The surface our binder covers is a patch of helix, strand and loop, with hydrophobic side chains lying among several glutamates. It belongs to immunity protein 53 of a polymorphic toxin system from Bacteroidota, and the binder is a nanobody.

Here is the target, possibly one domain of the full protein: MNWTPITFEELKIVISNGEHNMDQNLLDFWNKIKTVPKKWSEAEYGDEGNGFWVVARFKNLVVYYNDIEEGFNISEFKYEGEIQEYGAEQDELNFAIYKLVELKNYLFLS

And here is the starting nanobody: QVQLVESGGGLVQAGGSLRLSCAASGLTLLLMTMAWFRRAPGKEREFVAAIIWVRGSTYYADSVKGRFTISRDHAKNTVSLQMNSLRPEDTAVYYCAATRSWRTDLITKEGVYRYWGQGTRVTVSA

Here is the predicted structure of the unmutated complex.
């Protein structure tokens, strides 16, 4: 069987599953940074599915779903609509959001 | 695009010390685990040490615990490996590596690392 891009309806289910795994601290932060899912381009592997779904934005970072690897990844961006760095992590959404909370705390204290 | 460049290798007497440095670039480096691996002559490349950048948590191979210290410096965008009480069996090419994984069961495995430096040679004479 050939791979096909995740649909928006399928993505909503993946997001909902991730939300169910968040504690209140993660859920609060997610709700502040989440965006309406939108496909952004990605130069390395993104063309096959006409981009990857970006689901959140925090500072110059976006959270996107890599539907090839089946996991949420984080990338810098310089221009809206362009994912700068491909990631192959297979993280559930709650773990991607956890990474951003840890980064936020690191940047605050340093 | 993460770029990793090692420095600090050289020749040292047993019992001596060296400090390796890895200059890293790329802002997403803050979300990475940085590691040192080494390859001794005739052997496979093996894990030495890792640090999850944001968490600051460190992990070491048993053979180097208590002698080697991995650290990071955000201002210099570097990862360092302080190697004390060096032994002839520490002779190897040392590689800096990076992965996006924060999973402790994966970060000791070379296969999870996507980005690698070219290596710096450390020779410990008897």
């Amino acid at each position: 069987m050939n791979w096909t891009p995740i649909t928006f309806e399928e993505l909503k289910i993946v997001i909902s599953n991730g939300e169910h795994n968040m504690d209140q601290n993660l859920l609060d932060f997610w709700n502040k940074i989440k965006t309406v899912p939108k496909k952004w381009s990605e130069a390395e592997y993104g063309d096959e599915g006409n981009g990857f779904w970006v689901v959140a934005r925090f500072k110059n970072l976006v959270v996107y779903y890599n539907d090839i690897e089946e996991g949420f990844n984080i990338s810098e961006f310089k221009y809206e609509g362009e994912i700068q760095e491909y990631g192959a992590e297979q993280d559930e959404l709650n773990f991607a959001i956890y990474k951003l909370v840890e980064l936020k705390n690191y940047l605050f204290l340093s | 695009q993460v770029q990793l460049v090692e420095s600090g290798g050289g020749l040292v007497q047993a019992g001596g010390s060296l400090r390796l440095s890895c200059a890293a670039s790329g802002l997403t480096l803050l979300l990475m685990t940085m590691a040192w691996f080494r390859r001794a002559p005739g052997k496979e490349r093996e894990f030495v040490a890792a640090i999850i950048w944001v968490r600051g948590s460190t992990y070491y191979a048993d053979s180097v615990k208590g002698r080697f210290t991995i650290s990071r410096d955000h201002a210099k965008n570097t990862v360092s490996l302080q190697m004390n009480s060096l032994r002839p069996e520490d002779t190897a090419v040392y590689y800096c590596a990076a992965t996006r994984s924060w999973r402790t069961d994966l970060i000791t495995k070379e296969g999870v690392y996507r980005y690698w430096g070219q290596g710096t040679r450390v020779t410990v004479s008897a």

All structures and binding effects here are computed, not measured, and may be mistaken. Numbering runs sequentially along each chain, without an antibody scheme.

At the start, the binder's CDR1 loop sets L30 and L31 against target L103. From CDR2, W53 and V54 meet target Y106. In CDR3, W102 lies along the target helix, while R100 and R114 form salt bridges with target E85 and E44, respectively. We compare each variant with the parent sequence, meaning the best design so far.

We begin with L31Y, which underperforms the parent sequence in silico. The leucine rests against target I74 and L103. Tyrosine keeps L103 and hydrogen bonds to target E76, but leaves I74, and binder W53 stops packing against target Y106. The new bond apparently does not make up for a poorer hydrophobic fit.

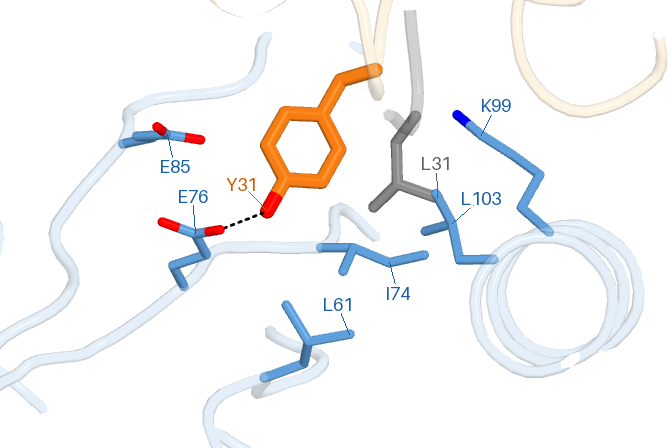
L31Y, with the old side chain in gray, the new one in orange, and target residues including I74, E76 and L103 in blue. In every panel, a dashed line is a polar contact in that particular model; the text goes by what most predictions agree on, which may be fewer bonds.

The pair L31I/R100Y outperforms the parent sequence in silico. Isoleucine touches target I74 and L103 just as leucine does. In CDR3, tyrosine replaces the salt bridge to target E85 with a hydrogen bond, keeping the contact with target E89 and the backbone hydrogen bond to target K99. Such similar contacts do not explain the gain, and we cannot credit either swap alone. Both are carried forward.

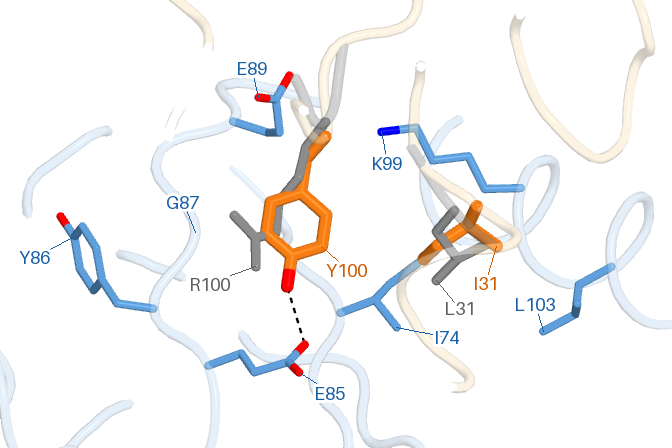
L31I and R100Y, with target I74, E85, E89, K99 and L103.

With L27E/R114K, the design underperforms in silico. Binder L27, in CDR1, lies against target L61 and E76; glutamate loses L61 and brings a negative charge close to E76. At binder position 114, lysine preserves the hydrogen bond to the backbone of target Y86 but not the salt bridge to target E44. Either electrostatic change could be responsible.

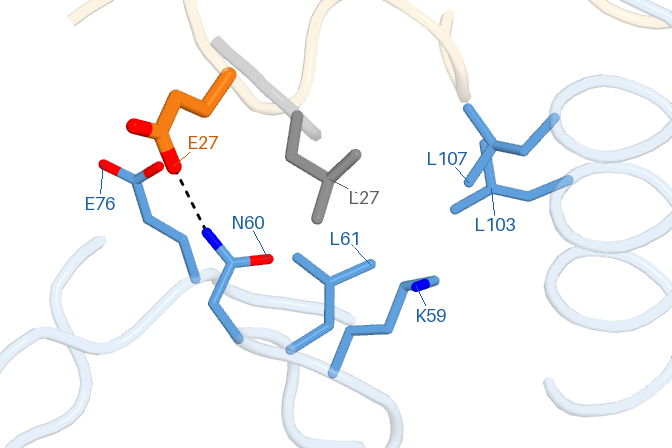
L27E, with target K59, L61, E76, L103 and L107.

Next comes T28I, in CDR1, and it outperforms the parent sequence in silico. Threonine touches target S75 and E76 and hydrogen bonds to E85. Isoleucine gives up E85 but reaches target L61 and I74, and adds a backbone hydrogen bond to E76. Its neighbor L27 also gains target L103 and L107. The larger hydrophobic cluster seems to outweigh the lost bonds to E85, including the one from binder Y100. This swap joins the parent sequence.

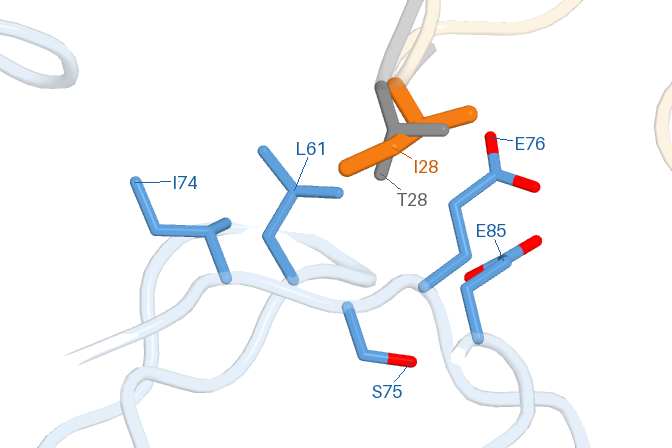
T28I, with target L61, I74, S75, E76 and E85.

L30K/I31G underperforms by a wide margin in silico. In the parent sequence, these two residues together cover target I74, L103 and Y106. The variant cannot be placed reliably on the target, so we have no new contacts to read. Putting a charge at one position and removing the side chain from the other plausibly dismantles that hydrophobic cover.

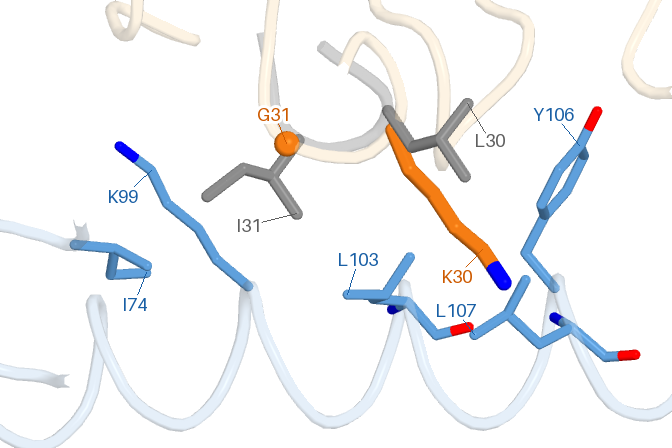
L30K/I31G laid onto the parent's pose, with target I74, L103 and Y106.

Now take I31M/S101H, which underperforms heavily in silico. Methionine keeps target L103 but trades I74 for target K99 and L100, while binder I28 loses its backbone bond to target E76. In CDR3, histidine hydrogen bonds to target E89, which serine only grazes. Disturbed CDR1 packing may be the cost, although the two swaps are not tested separately.

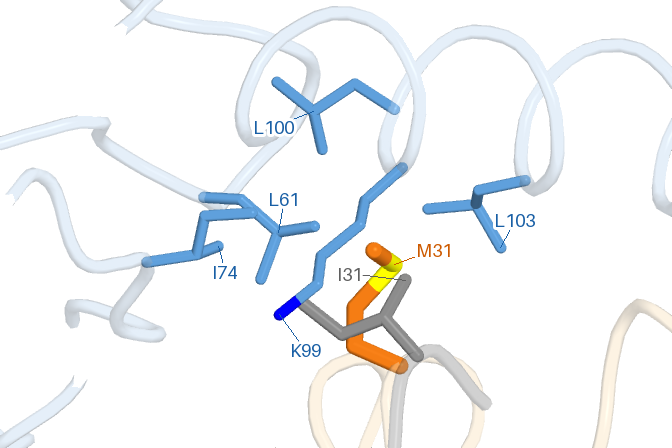
I31M, with target I74, K99, L100 and L103.

The single swap I31F greatly underperforms the parent sequence in silico. The ring retains target I74 and L103 and adds target L61, K99 and L100. But look at binder L27, which loses target K59, L61 and L103. The ring may be taking space that L27 occupies, so one residue gains contacts at another's expense.

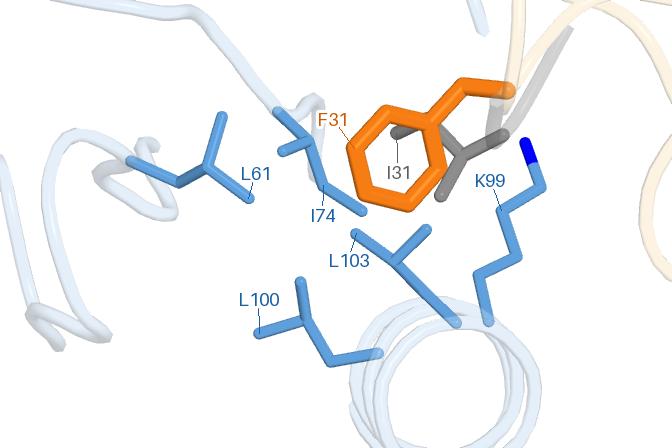
I31F, with target L61, I74, K99, L100 and L103.

Over in CDR2, V54W underperforms sharply in silico. Valine nestles against E102, L103 and Y106 on the target helix. With tryptophan, no trustworthy arrangement of the complex emerges. A reasonable guess is that the double ring is too big for this spot.

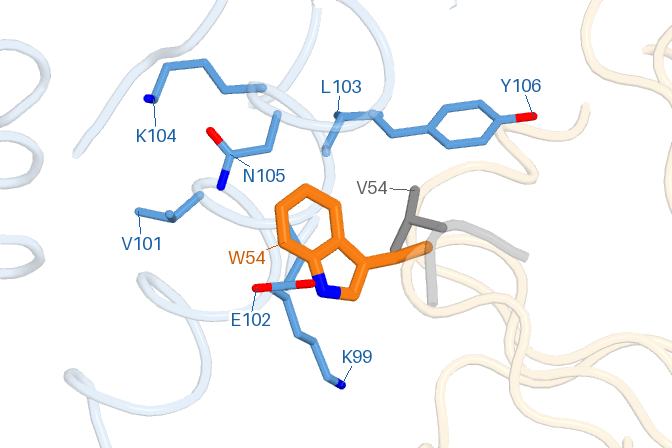
V54W laid onto the parent's pose, with target E102, L103 and Y106.

For L27N/Y100F, the result is a variant that underperforms severely in silico. In the parent sequence, L27 touches three target leucines, L61, L103 and L107, and Y100 lies against target G87 and E89. The variant's placement is too uncertain to give contacts. Polar asparagine would seem a poor partner for those leucines, but the missing tyrosine hydroxyl may matter too.

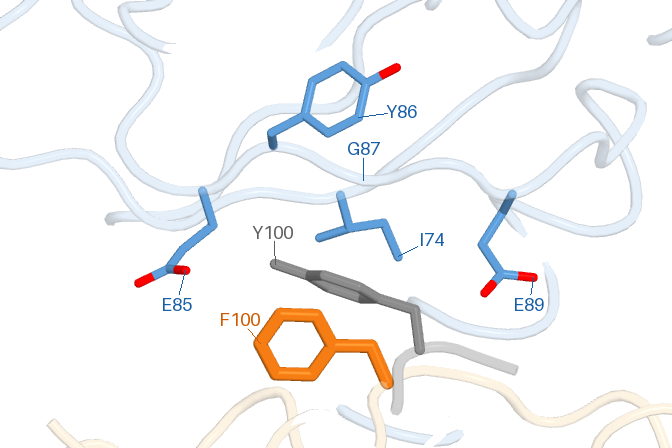
Y100F, with target I74, E85, Y86, G87 and E89.

Back in CDR1, I28P strongly underperforms in silico. Proline touches target E76 and E85, giving up isoleucine's contacts with target L61, I74 and S75. The backbone bonds from binder positions 27 and 28 to E76 both disappear. Proline has no amide hydrogen to donate and restricts the backbone, which probably spoils the loop's fit along the target strand.

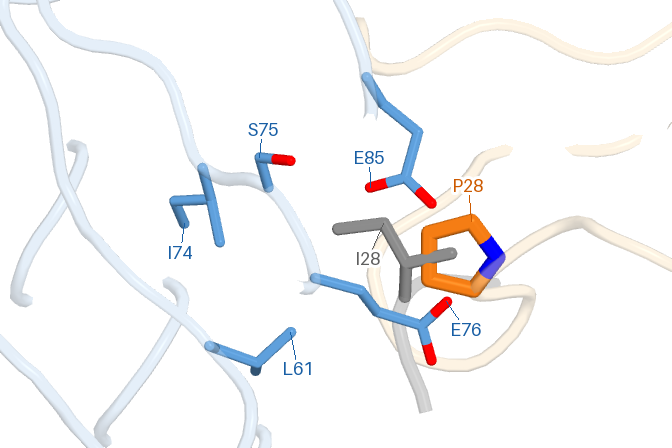
I28P, with target L61, I74, S75, E76 and E85.

In CDR3, W102F underperforms the parent sequence in silico. Tryptophan spans target F95, Y98, K99 and E102, whereas phenylalanine reaches only K99. Being aromatic is apparently not enough, since a single ring covers less of the helix.

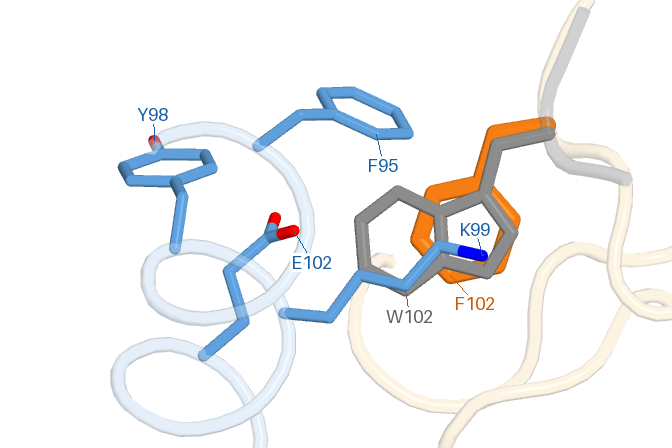
W102F, with target F95, Y98, K99 and E102.

The I28M variant underperforms in silico. Methionine holds on to target I74, S75 and E76 but misses L61, and both CDR1 backbone bonds to E76 are lost. Binder Y100 regains its hydrogen bond to target E85 without rescuing the design. This suggests that isoleucine's branched shape matters as well as its hydrophobicity.

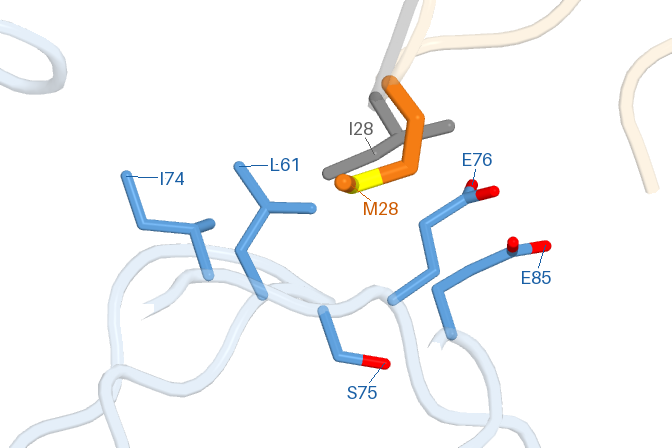
I28M, with target L61, I74, S75, E76 and E85.

G26R performs about level with the parent sequence in silico. This CDR1 glycine hardly meets target E76, while arginine forms salt bridges with target E76 and E85 and a hydrogen bond to Q84. Meanwhile, binder L27 loses its backbone bond to E76 and its contact with target L107. Gains and losses may cancel, and surface salt bridges often add little because water competes for the charges. We keep the glycine.

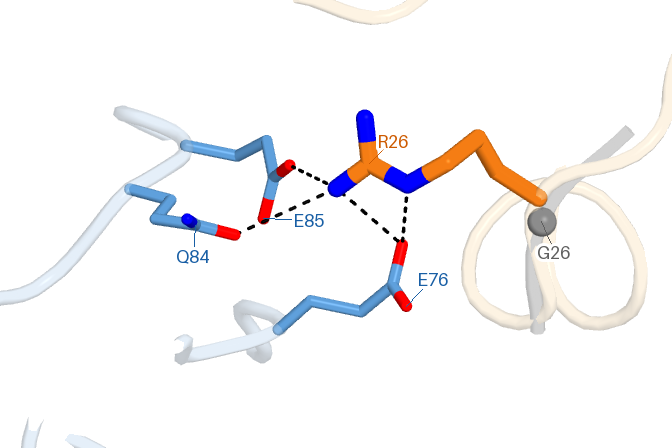
G26R, with target E76, Q84 and E85.

With V54Y, the nanobody underperforms in silico. Tyrosine hydrogen bonds to target Y98 and E102 but gives up valine's contacts with target L103 and Y106. The whole binder shifts: its I28 moves onto target L103, Y106 and L107, and its L27 leaves target K59 and L61. Making room for the ring appears to pull CDR1 out of position.

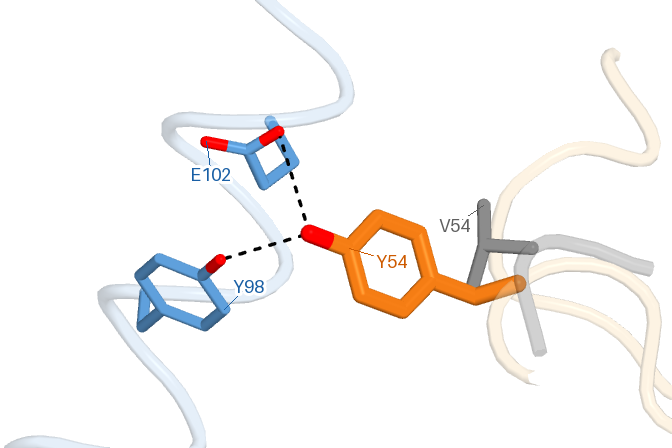
V54Y, with the old binder laid onto the new pose beside target Y98 and E102.

I31E underperforms by a large margin in silico. Isoleucine sits against target I74 and L103, and the glutamate variant yields no dependable model of the complex. The likely difficulty is burying a charge against side chains that cannot compensate for it.

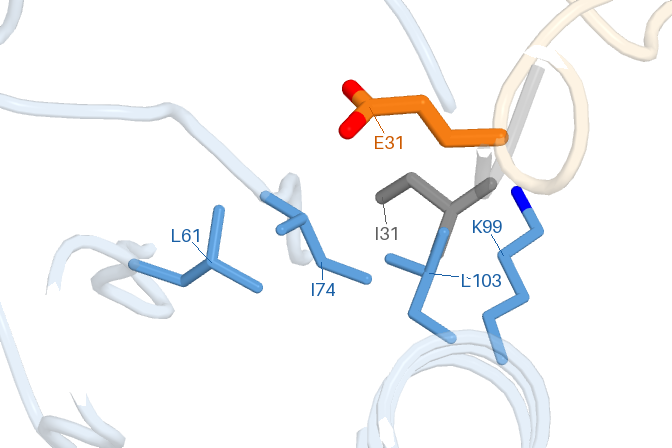
I31E, with target L61, I74, K99 and L103.

Together, V54F/W102Y greatly underperform the parent sequence in silico. Phenylalanine keeps only target E102, losing L103 and Y106. Tyrosine keeps target F95 and K99, losing Y98 and E102. Both swaps thin the contact with the helix, in line with the other variants at these positions, though we cannot apportion the loss.

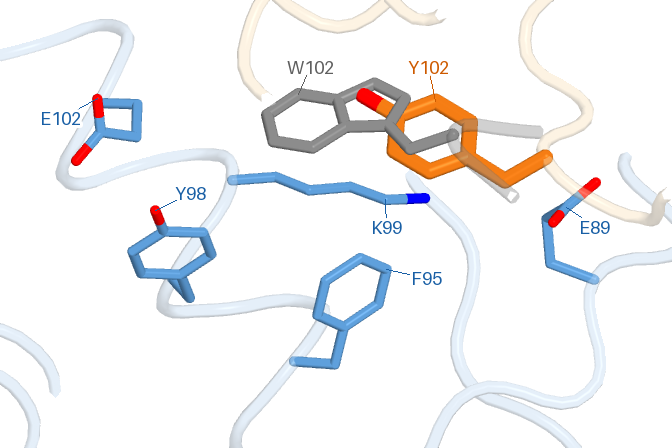
W102Y, with target F95, Y98, K99 and E102.

The best design overall is therefore T28I/L31I/R100Y. It far outperforms the starting nanobody in silico, and its interface is predicted with confidence.

Here is its sequence: QVQLVESGGGLVQAGGSLRLSCAASGLILLIMTMAWFRRAPGKEREFVAAIIWVRGSTYYADSVKGRFTISRDHAKNTVSLQMNSLRPEDTAVYYCAATYSWRTDLITKEGVYRYWGQGTRVTVSA

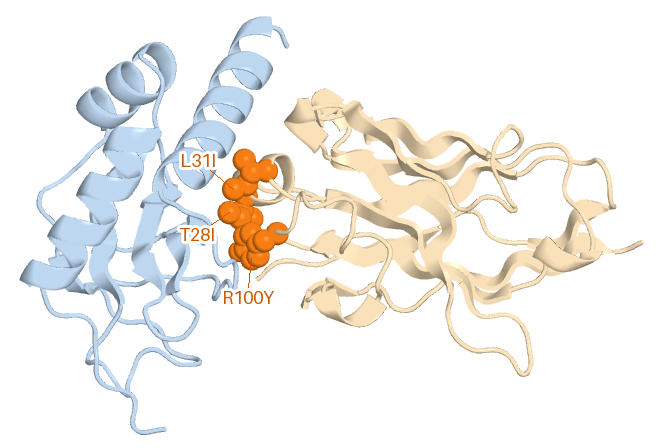
The whole final complex, with the target pale blue, the binder pale orange, and the side chains changed by T28I/L31I/R100Y as orange spheres.

So what does this target want from a binder? The predictions favor aliphatic side chains in CDR1, with L27, I28, L30 and I31 covering target L61, I74, L103, Y106 and L107, and backbone hydrogen bonds to target E76. Isoleucine at binder position 28 has the clearest support, because it helps as a single swap. Along the helix, they favor a small valine at binder position 54 and a broad tryptophan at 102. Against the target loops, the favored design has Y100 and R114, the latter paired with target E44, although neither position is tested alone.

The predictions argue against rings at binder positions 31 and 54, proline or methionine at 28, a smaller ring at 102, and charged or polar residues within the CDR1 cluster. They also show no benefit from extra hydrogen bonds or salt bridges that come at the expense of that hydrophobic packing.